# Reading a minibinder interface on a SET domain-containing protein

The surface covered by this 63-residue minibinder centred on an exposed strand of its target, a SET domain-containing protein. That strand offered backbone hydrogen bonds and aromatic side chains, and acidic and aromatic patches lay around it. All structures and rankings below came from computation, and none was checked by experiment.

Target sequence: MSKKYNEENPLVYCGPSPIHGKGLFARKQIAKGTHIGSYEGPETQKDGMHVLWVYDENDENPVGRNGKNVLRFCNHSSRPNAEFDGFELYAIRRIRKDEEITFHYGEDWDDDE

Starting binder: NNSERKERILALVRQVRKQKPGLKFSVTFSPRAGSAFVRRPGEPPVTYTLAQFERILKELLAQ

A model of the two together, with the target as the first chain:
């Protein structure tokens, strides 16, 4: 389990983001529906800044993964171009070379209490 | 707060799964999130705020 989590990915790179800190960017055009990568990291029962929780339909309890690979830099957008299916990140529309890859994980249009 | 809402949502998910065992879906809670990422088999996933998802689950239980 002392697996090193690879920062290399053929489709994406990490760089400075106008949104916040570091971000995830396309190395080349990525077609809609493409599997970008897997959110990798040790399992955890404690929430944290890079913990992605997945509650699969077949599991009794959710699983948390404390992201350690390059996908942990994926930032939020109200108009995302990617989405997670479990721990797997997919493009939901065409992503241009050097475009920031984003998913929705915040309260951009929150109509909450 | 988000922790209390998340706990309510998890309880509601368990209830929906018991009441509607044929309704298959998975949920992802984004890091530090006020949102849920919901996927049904064969469909694209949808992102909801925790408040939106809680409302959806309550409506499903009321059917």
């Amino acid at each position: 389990m002392s697996k090193k989590y690879n920062e290399e990915n053929p489709l994406v790179y990490c760089g400075p983001s106008p949104i916040h800190g570091k971000g995830l960017f396309a190395r080349k055009q990525i077609a809609k529906g493409t599997h970008i990568g897997s959110y990798e990291g040790p399992e955890t029962q404690k929430d944290g800044m890079h913990v992605l929780w997945v509650y699969d339909e077949n599991d009794e309890n959710p699983v948390g993964r404390n992201g350690k690979n390059v996908l942990r830099f994926c930032n939020h957008s109200s108009r995302p171009n990617a989405e997670f299916d479990g721990f797997e990140l997919y493009a939901i529309r065409r992503i241009r070379k050097d475009e920031e890859i984003t998913f929705h994980y915040g309260e951009d249009w929150d109509d909450d209490e | 707060n988000n922790s209390e809402r998340k706990e309510r949502i998890l309880a509601l998910v368990r209830q929906v799964r018991k009441q509607k065992p044929g309704l298959k879906f998975s949920v992802t809670f984004s890091p530090r999130a006020g949102s849920a990422f919901v996927r049904r088999p064969g469909e694209p996933p949808v992102t909801y705020t925790l408040a939106q998802f809680e409302r959806i689950l309550k409506e499903l239980l009321a059917q």

Each mutant was made from the running best, initially the starting binder, and compared with it.

## The first strand and the loop after it

The first mutant, T28Y, replaced a threonine on the binder's first strand that lay against the target's Leu52 and Val54. It ranked far worse, and no reliable bound structure emerged. A tyrosine ring was probably too large for a site so close to the paired strands.

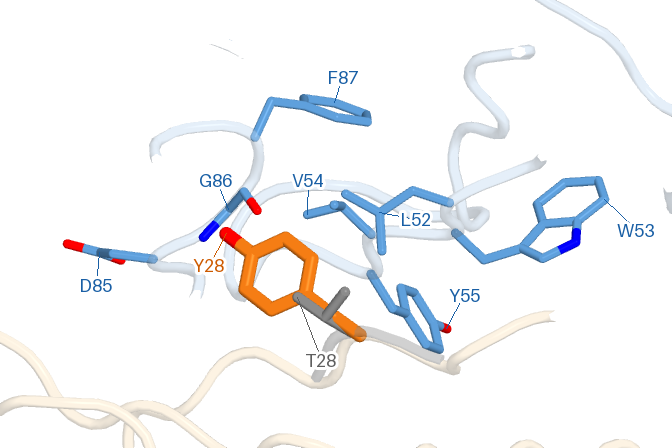
T28Y is overlaid on the earlier pose near target Leu52 and Val54, with the old side chain gray, the new one orange and target residues blue. Each close-up shows one of several predicted models, with close polar atoms joined by dashes; some don't hold up in repeat predictions, and the text doesn't count them.

Next door, the binder's Phe29 rested on target Trp53 and shared a backbone hydrogen bond with it. With F29H, predicted affinity decreased. The binder's placement became uncertain, perhaps because the smaller, more polar histidine was a poorer partner for the tryptophan.

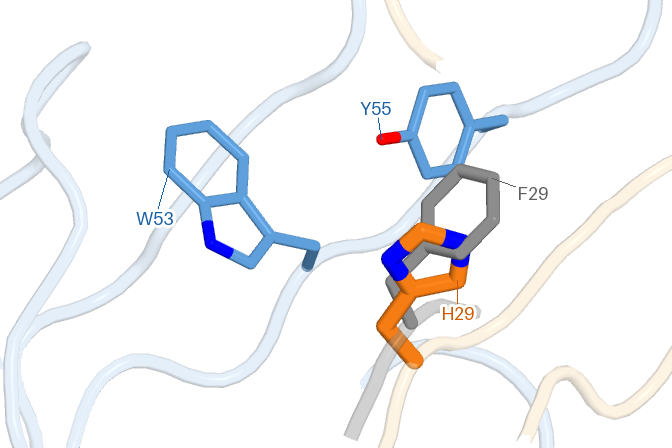
F29H is shown beside target Trp53 and Tyr55.

P31Q changed a proline in the following loop that nestled against the target's His50 and Leu52. This mutant ranked worse and gave no dependable pose. Proline restricts its own backbone, so a flexible glutamine may have loosened the loop.

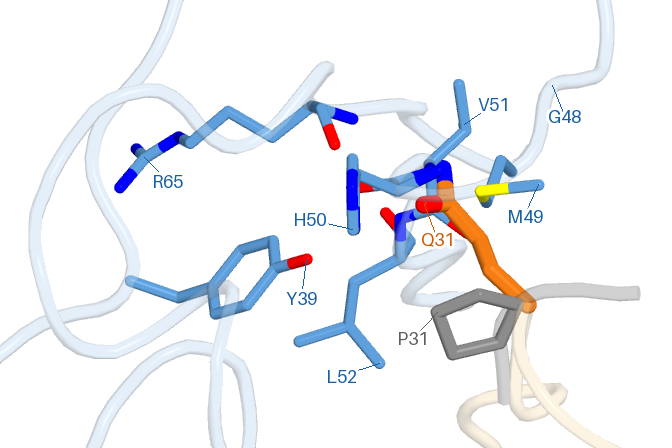
P31Q is overlaid on the earlier pose near target His50, Val51 and Leu52.

In the same loop, Ser30 touched target Tyr105 and hydrogen-bonded to its backbone. S30F decreased predicted affinity sharply. There was no trustworthy structure to inspect, but crowding by the phenyl ring was a plausible cause.

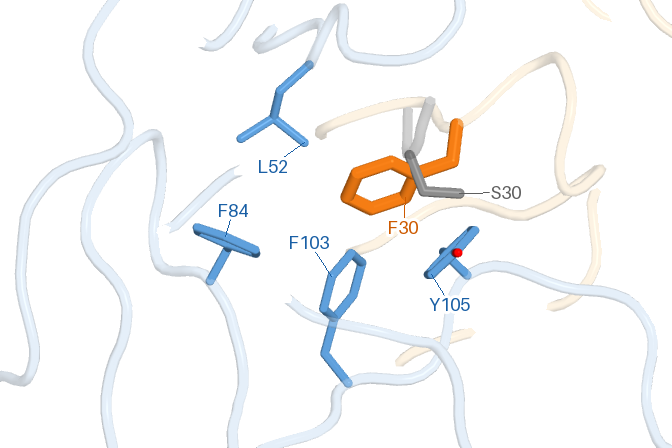
S30F is overlaid on the earlier pose among target Leu52, Phe84, Phe103 and Tyr105.

F29W returned to the binder phenylalanine that lay on target Trp53. It ranked worse, with the binding mode unresolved. Since both a smaller and a larger ring had fallen short, the site seemed to suit phenylalanine's size and wholly nonpolar character.

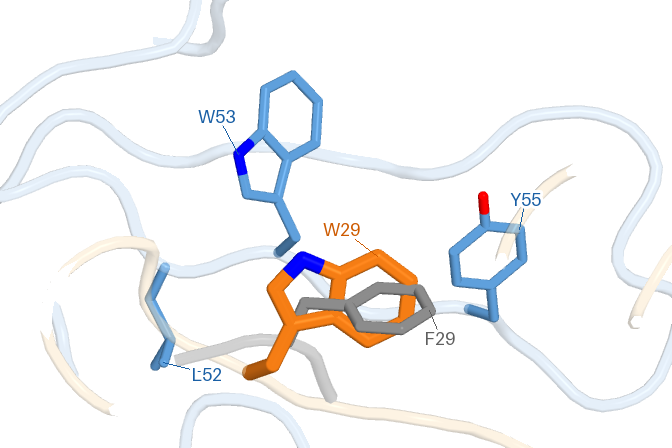
F29W is shown with target Leu52, Trp53 and Tyr55.

## The first helix and the loops

L10F altered a leucine on the binder's first helix that leaned on target Tyr55. The mutant ranked far better and became the running best. Phe10 kept that contact and also reached the target's Trp53 and Pro62, while binder Phe29 picked up Tyr55. The broad ring probably covered this aromatic patch more completely than leucine could.

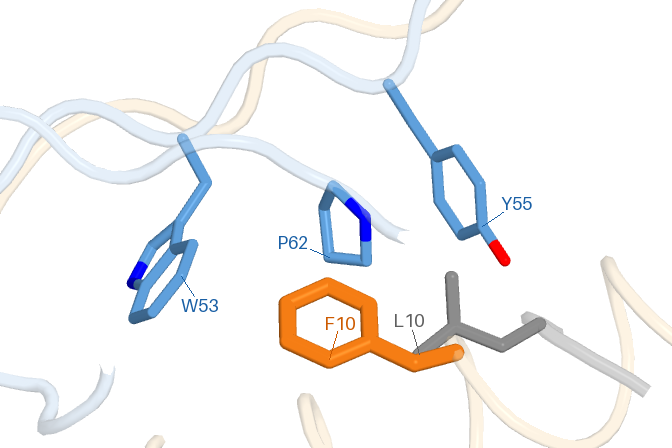
L10F is shown against target Trp53, Tyr55 and Pro62.

R14E/P31S changed both helix and loop. Binder Arg14 had hydrogen-bonded to target Asn61, and Pro31 had covered target His50, Val51 and Leu52. Predicted affinity decreased greatly. Glu14 only grazed target Tyr55, and Ser31 traded the proline's packing for a hydrogen bond to target Asp47, which lost its links to binder Ser3 and Lys6. A negative charge near the target's acidic loop, the missing proline, or both could have been responsible.

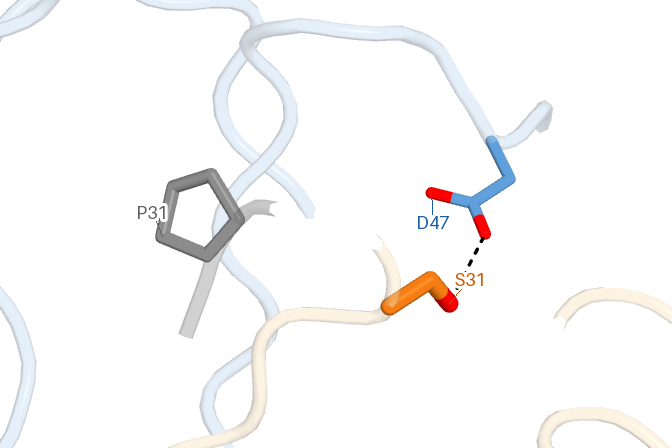
P31S is shown near target Asp47, with the old binder overlaid on the new pose.

K24P/A33G edited two binder loop residues: Lys24, which brushed target Glu57 and Asn58, and Ala33, which sat against target His76. The ranking was essentially unchanged, and the pair was not kept. Pro24 and Gly33 made only glancing contact, with target Glu57 and Tyr105 respectively. Neither original side chain appeared essential in this background.

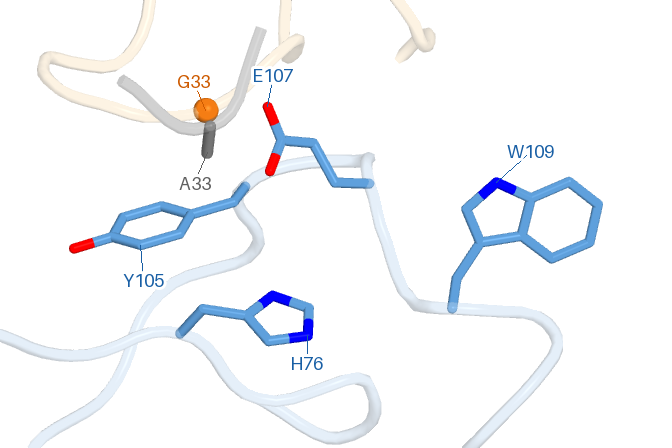
A33G is shown near target His76 and Tyr105.

P31E put an acid in place of the binder proline lying on target His50, Val51 and Leu52. It ranked far worse and could not be placed reliably. Every replacement of Pro31 had fared poorly, which suggested that its compact, nonpolar ring mattered. A charge near target Asp47 may have added to the cost here.

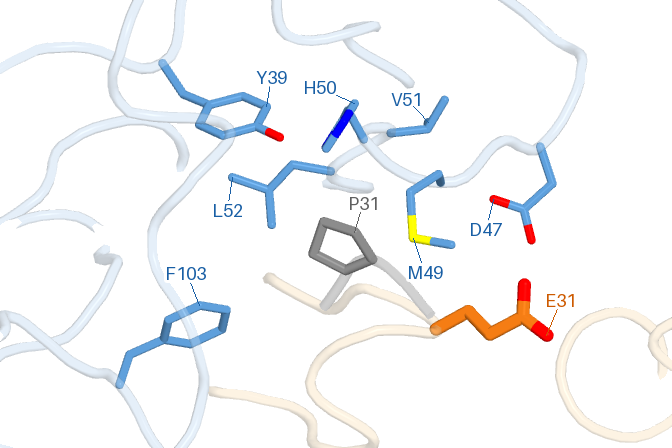
P31E is shown among target Asp47, His50, Val51 and Leu52.

G34R added a long side chain at a binder loop position with no lasting target contact. Predicted affinity stayed about level, so the running best kept its glycine. Arg34 formed a backbone hydrogen bond with target Tyr105, lay along Gly106 through Asp108, and made a salt bridge to Asp108. Losses elsewhere, including binder Phe29's contact with target Tyr55, may have offset these gains.

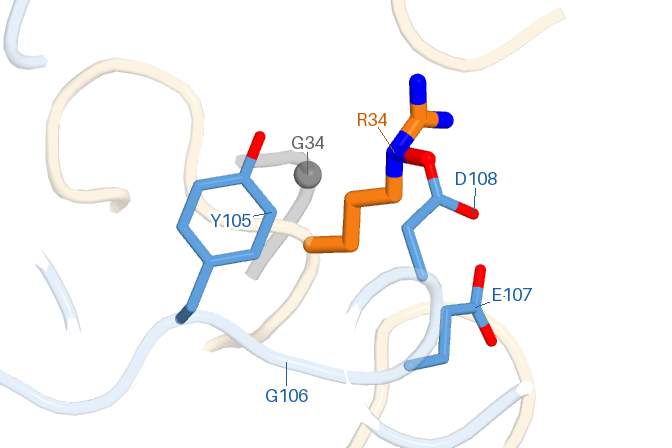
G34R is shown alongside target Tyr105, Gly106, Glu107 and Asp108.

## Where the strands paired

V27I/L50Y changed binder Val27, whose backbone paired with target Tyr55, and Leu50, a second-helix residue with no stable target contact. The mutant ranked far worse. Ile27 retained the pairing and added packing against Tyr55, while Tyr50 still did not engage the target. Binder Phe29 and Pro31 lost their contacts with target Tyr55 and His50, respectively. Isoleucine might have displaced its neighbours, or tyrosine might have disturbed the binder's fold; the two effects could not be separated.

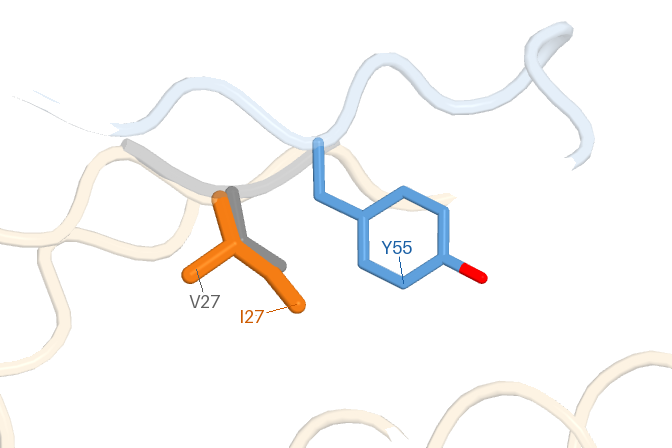
V27I is shown next to target Tyr55.

V27W placed a much larger residue at the same position opposite target Tyr55. Predicted affinity decreased steeply, and no convincing complex was obtained. Both mutants at this position were consistent with limited room beside the paired backbones.

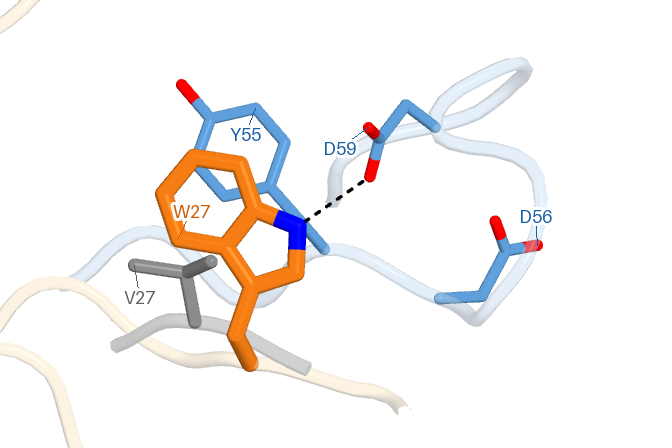
V27W is shown with target Tyr55, Asp56 and Asp59.

## The target patch around Phe103 and His104

On the binder's second strand, Phe37 pressed against target Phe103 and His104. F37I ranked better and joined L10F in the running best. Ile37 merely skimmed target Glu83 and Phe84, while binder Arg39 gained a hydrogen bond to the Phe84 backbone. The contacts did not fully explain the gain, though a smaller, strand-favoring residue may have helped the sheet settle.

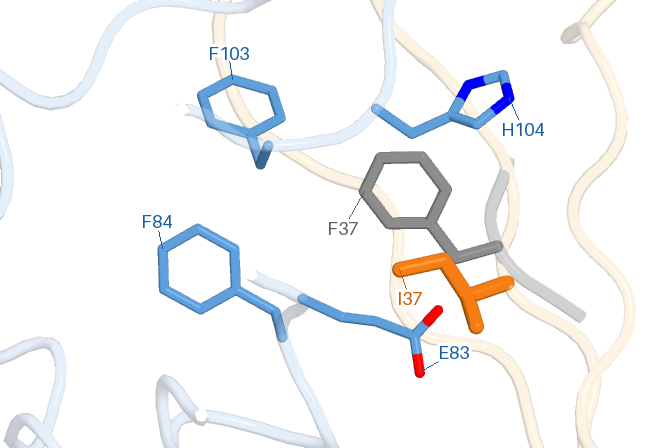
F37I is shown among target Glu83, Phe84, Phe103 and His104.

S30P/S35I replaced two binder serines. By now Ser30 rested on target Phe103, and Ser35 lightly touched target His104. Predicted affinity increased, and both edits were carried forward. Pro30 contacted target Phe84 and Phe103, and Ile35 covered target His104 and Tyr105. Between them, binder Ala33 gained packing against target Phe103 and Tyr105 and a backbone hydrogen bond with Gly106. A stiffer loop and added nonpolar surface were likely reasons, but neither edit was tested alone.

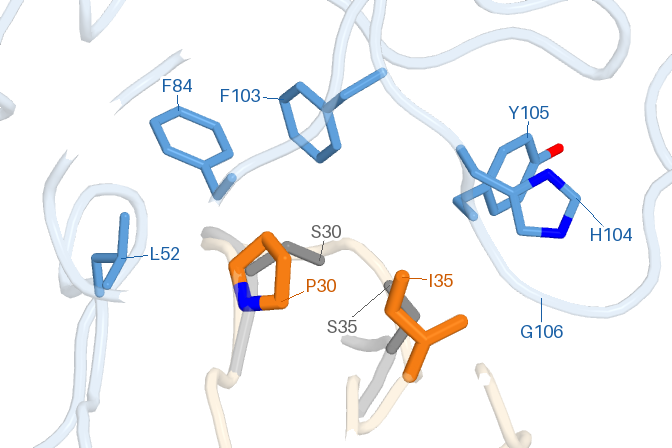
S30P/S35I is shown against target Phe84, Phe103, His104 and Tyr105.

T47I changed a threonine on the binder's third strand that just reached target Glu83 and His104. It ranked about the same and was not retained. Ile47 sat more fully on His104, but binder Ala33 lost contact with target Phe103, perhaps an even trade.

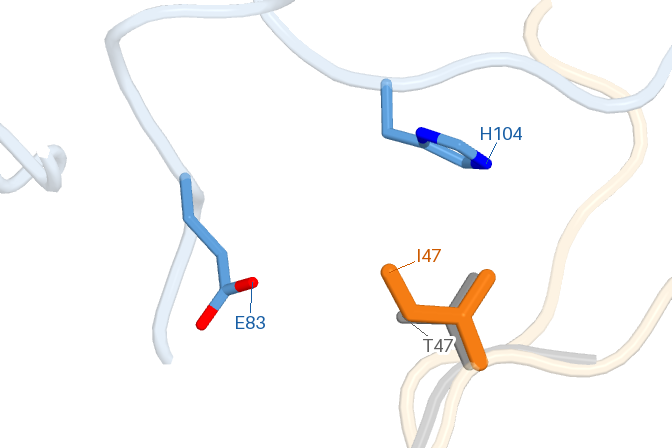
T47I is shown near target Glu83 and His104.

R32W/A33K altered neighbouring binder loop residues. Arg32 had touched target Met49 and hydrogen-bonded through its backbone to target His76, while Ala33 had engaged target Phe103, Tyr105 and Gly106. The pair ranked worse. Trp32 lay against Met49 and His76 without the hydrogen bond, and Lys33 contacted only His76. Lysine may have been too long for the niche alanine had occupied, although the tryptophan could also have contributed.

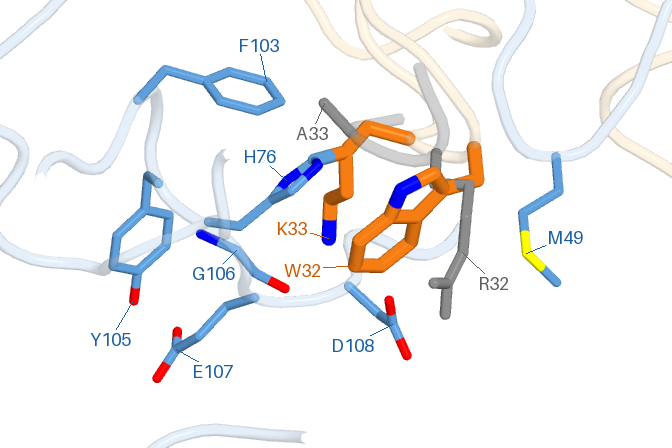
R32W/A33K is shown with target Met49, His76, Phe103, Tyr105 and Gly106.

## The interface as a whole

The best design overall carried L10F/S30P/S35I/F37I and ranked far better than the start, with a confidently predicted interface.

Final binder: NNSERKERIFALVRQVRKQKPGLKFSVTFPPRAGIAIVRRPGEPPVTYTLAQFERILKELLAQ

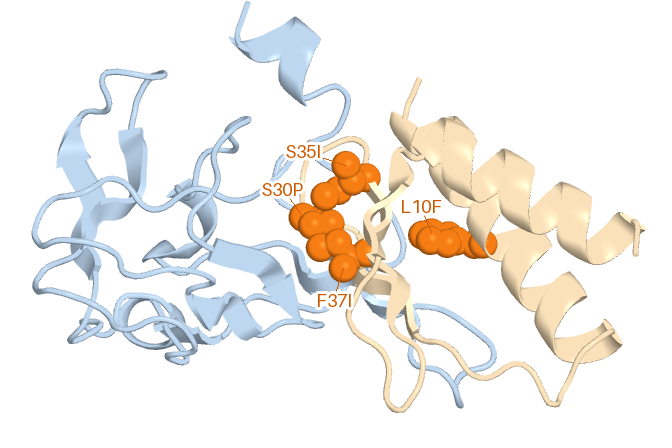
The final complex is shown with the target pale blue, the binder pale orange and the L10F/S30P/S35I/F37I side chains as orange spheres.

The predictions favored a binder whose Val27 and Phe29 paired backbones with the target's Tyr55 and Trp53, with a phenylalanine at binder position 10 covering those same target rings. Beyond the first strand, they favored compact nonpolar binder residues: proline at 31, proline at 30 together with isoleucine at 35, and isoleucine at 37, with a small residue retained at 33. Around this core, the best model kept salt bridges from binder Lys6 to target Asp47 and from binder Arg39 to target Glu83 and Asp85, although neither binder position was varied.

The predictions argued against bulky aromatics at binder positions 27, 28 and 30, histidine or tryptophan at 29, and polar or charged residues at 31. Extra contacts at 34 and 47 brought no clear gain. Predicted affinity was highest when side chains fitted the target's aromatic patches while leaving the strand pairing uncrowded.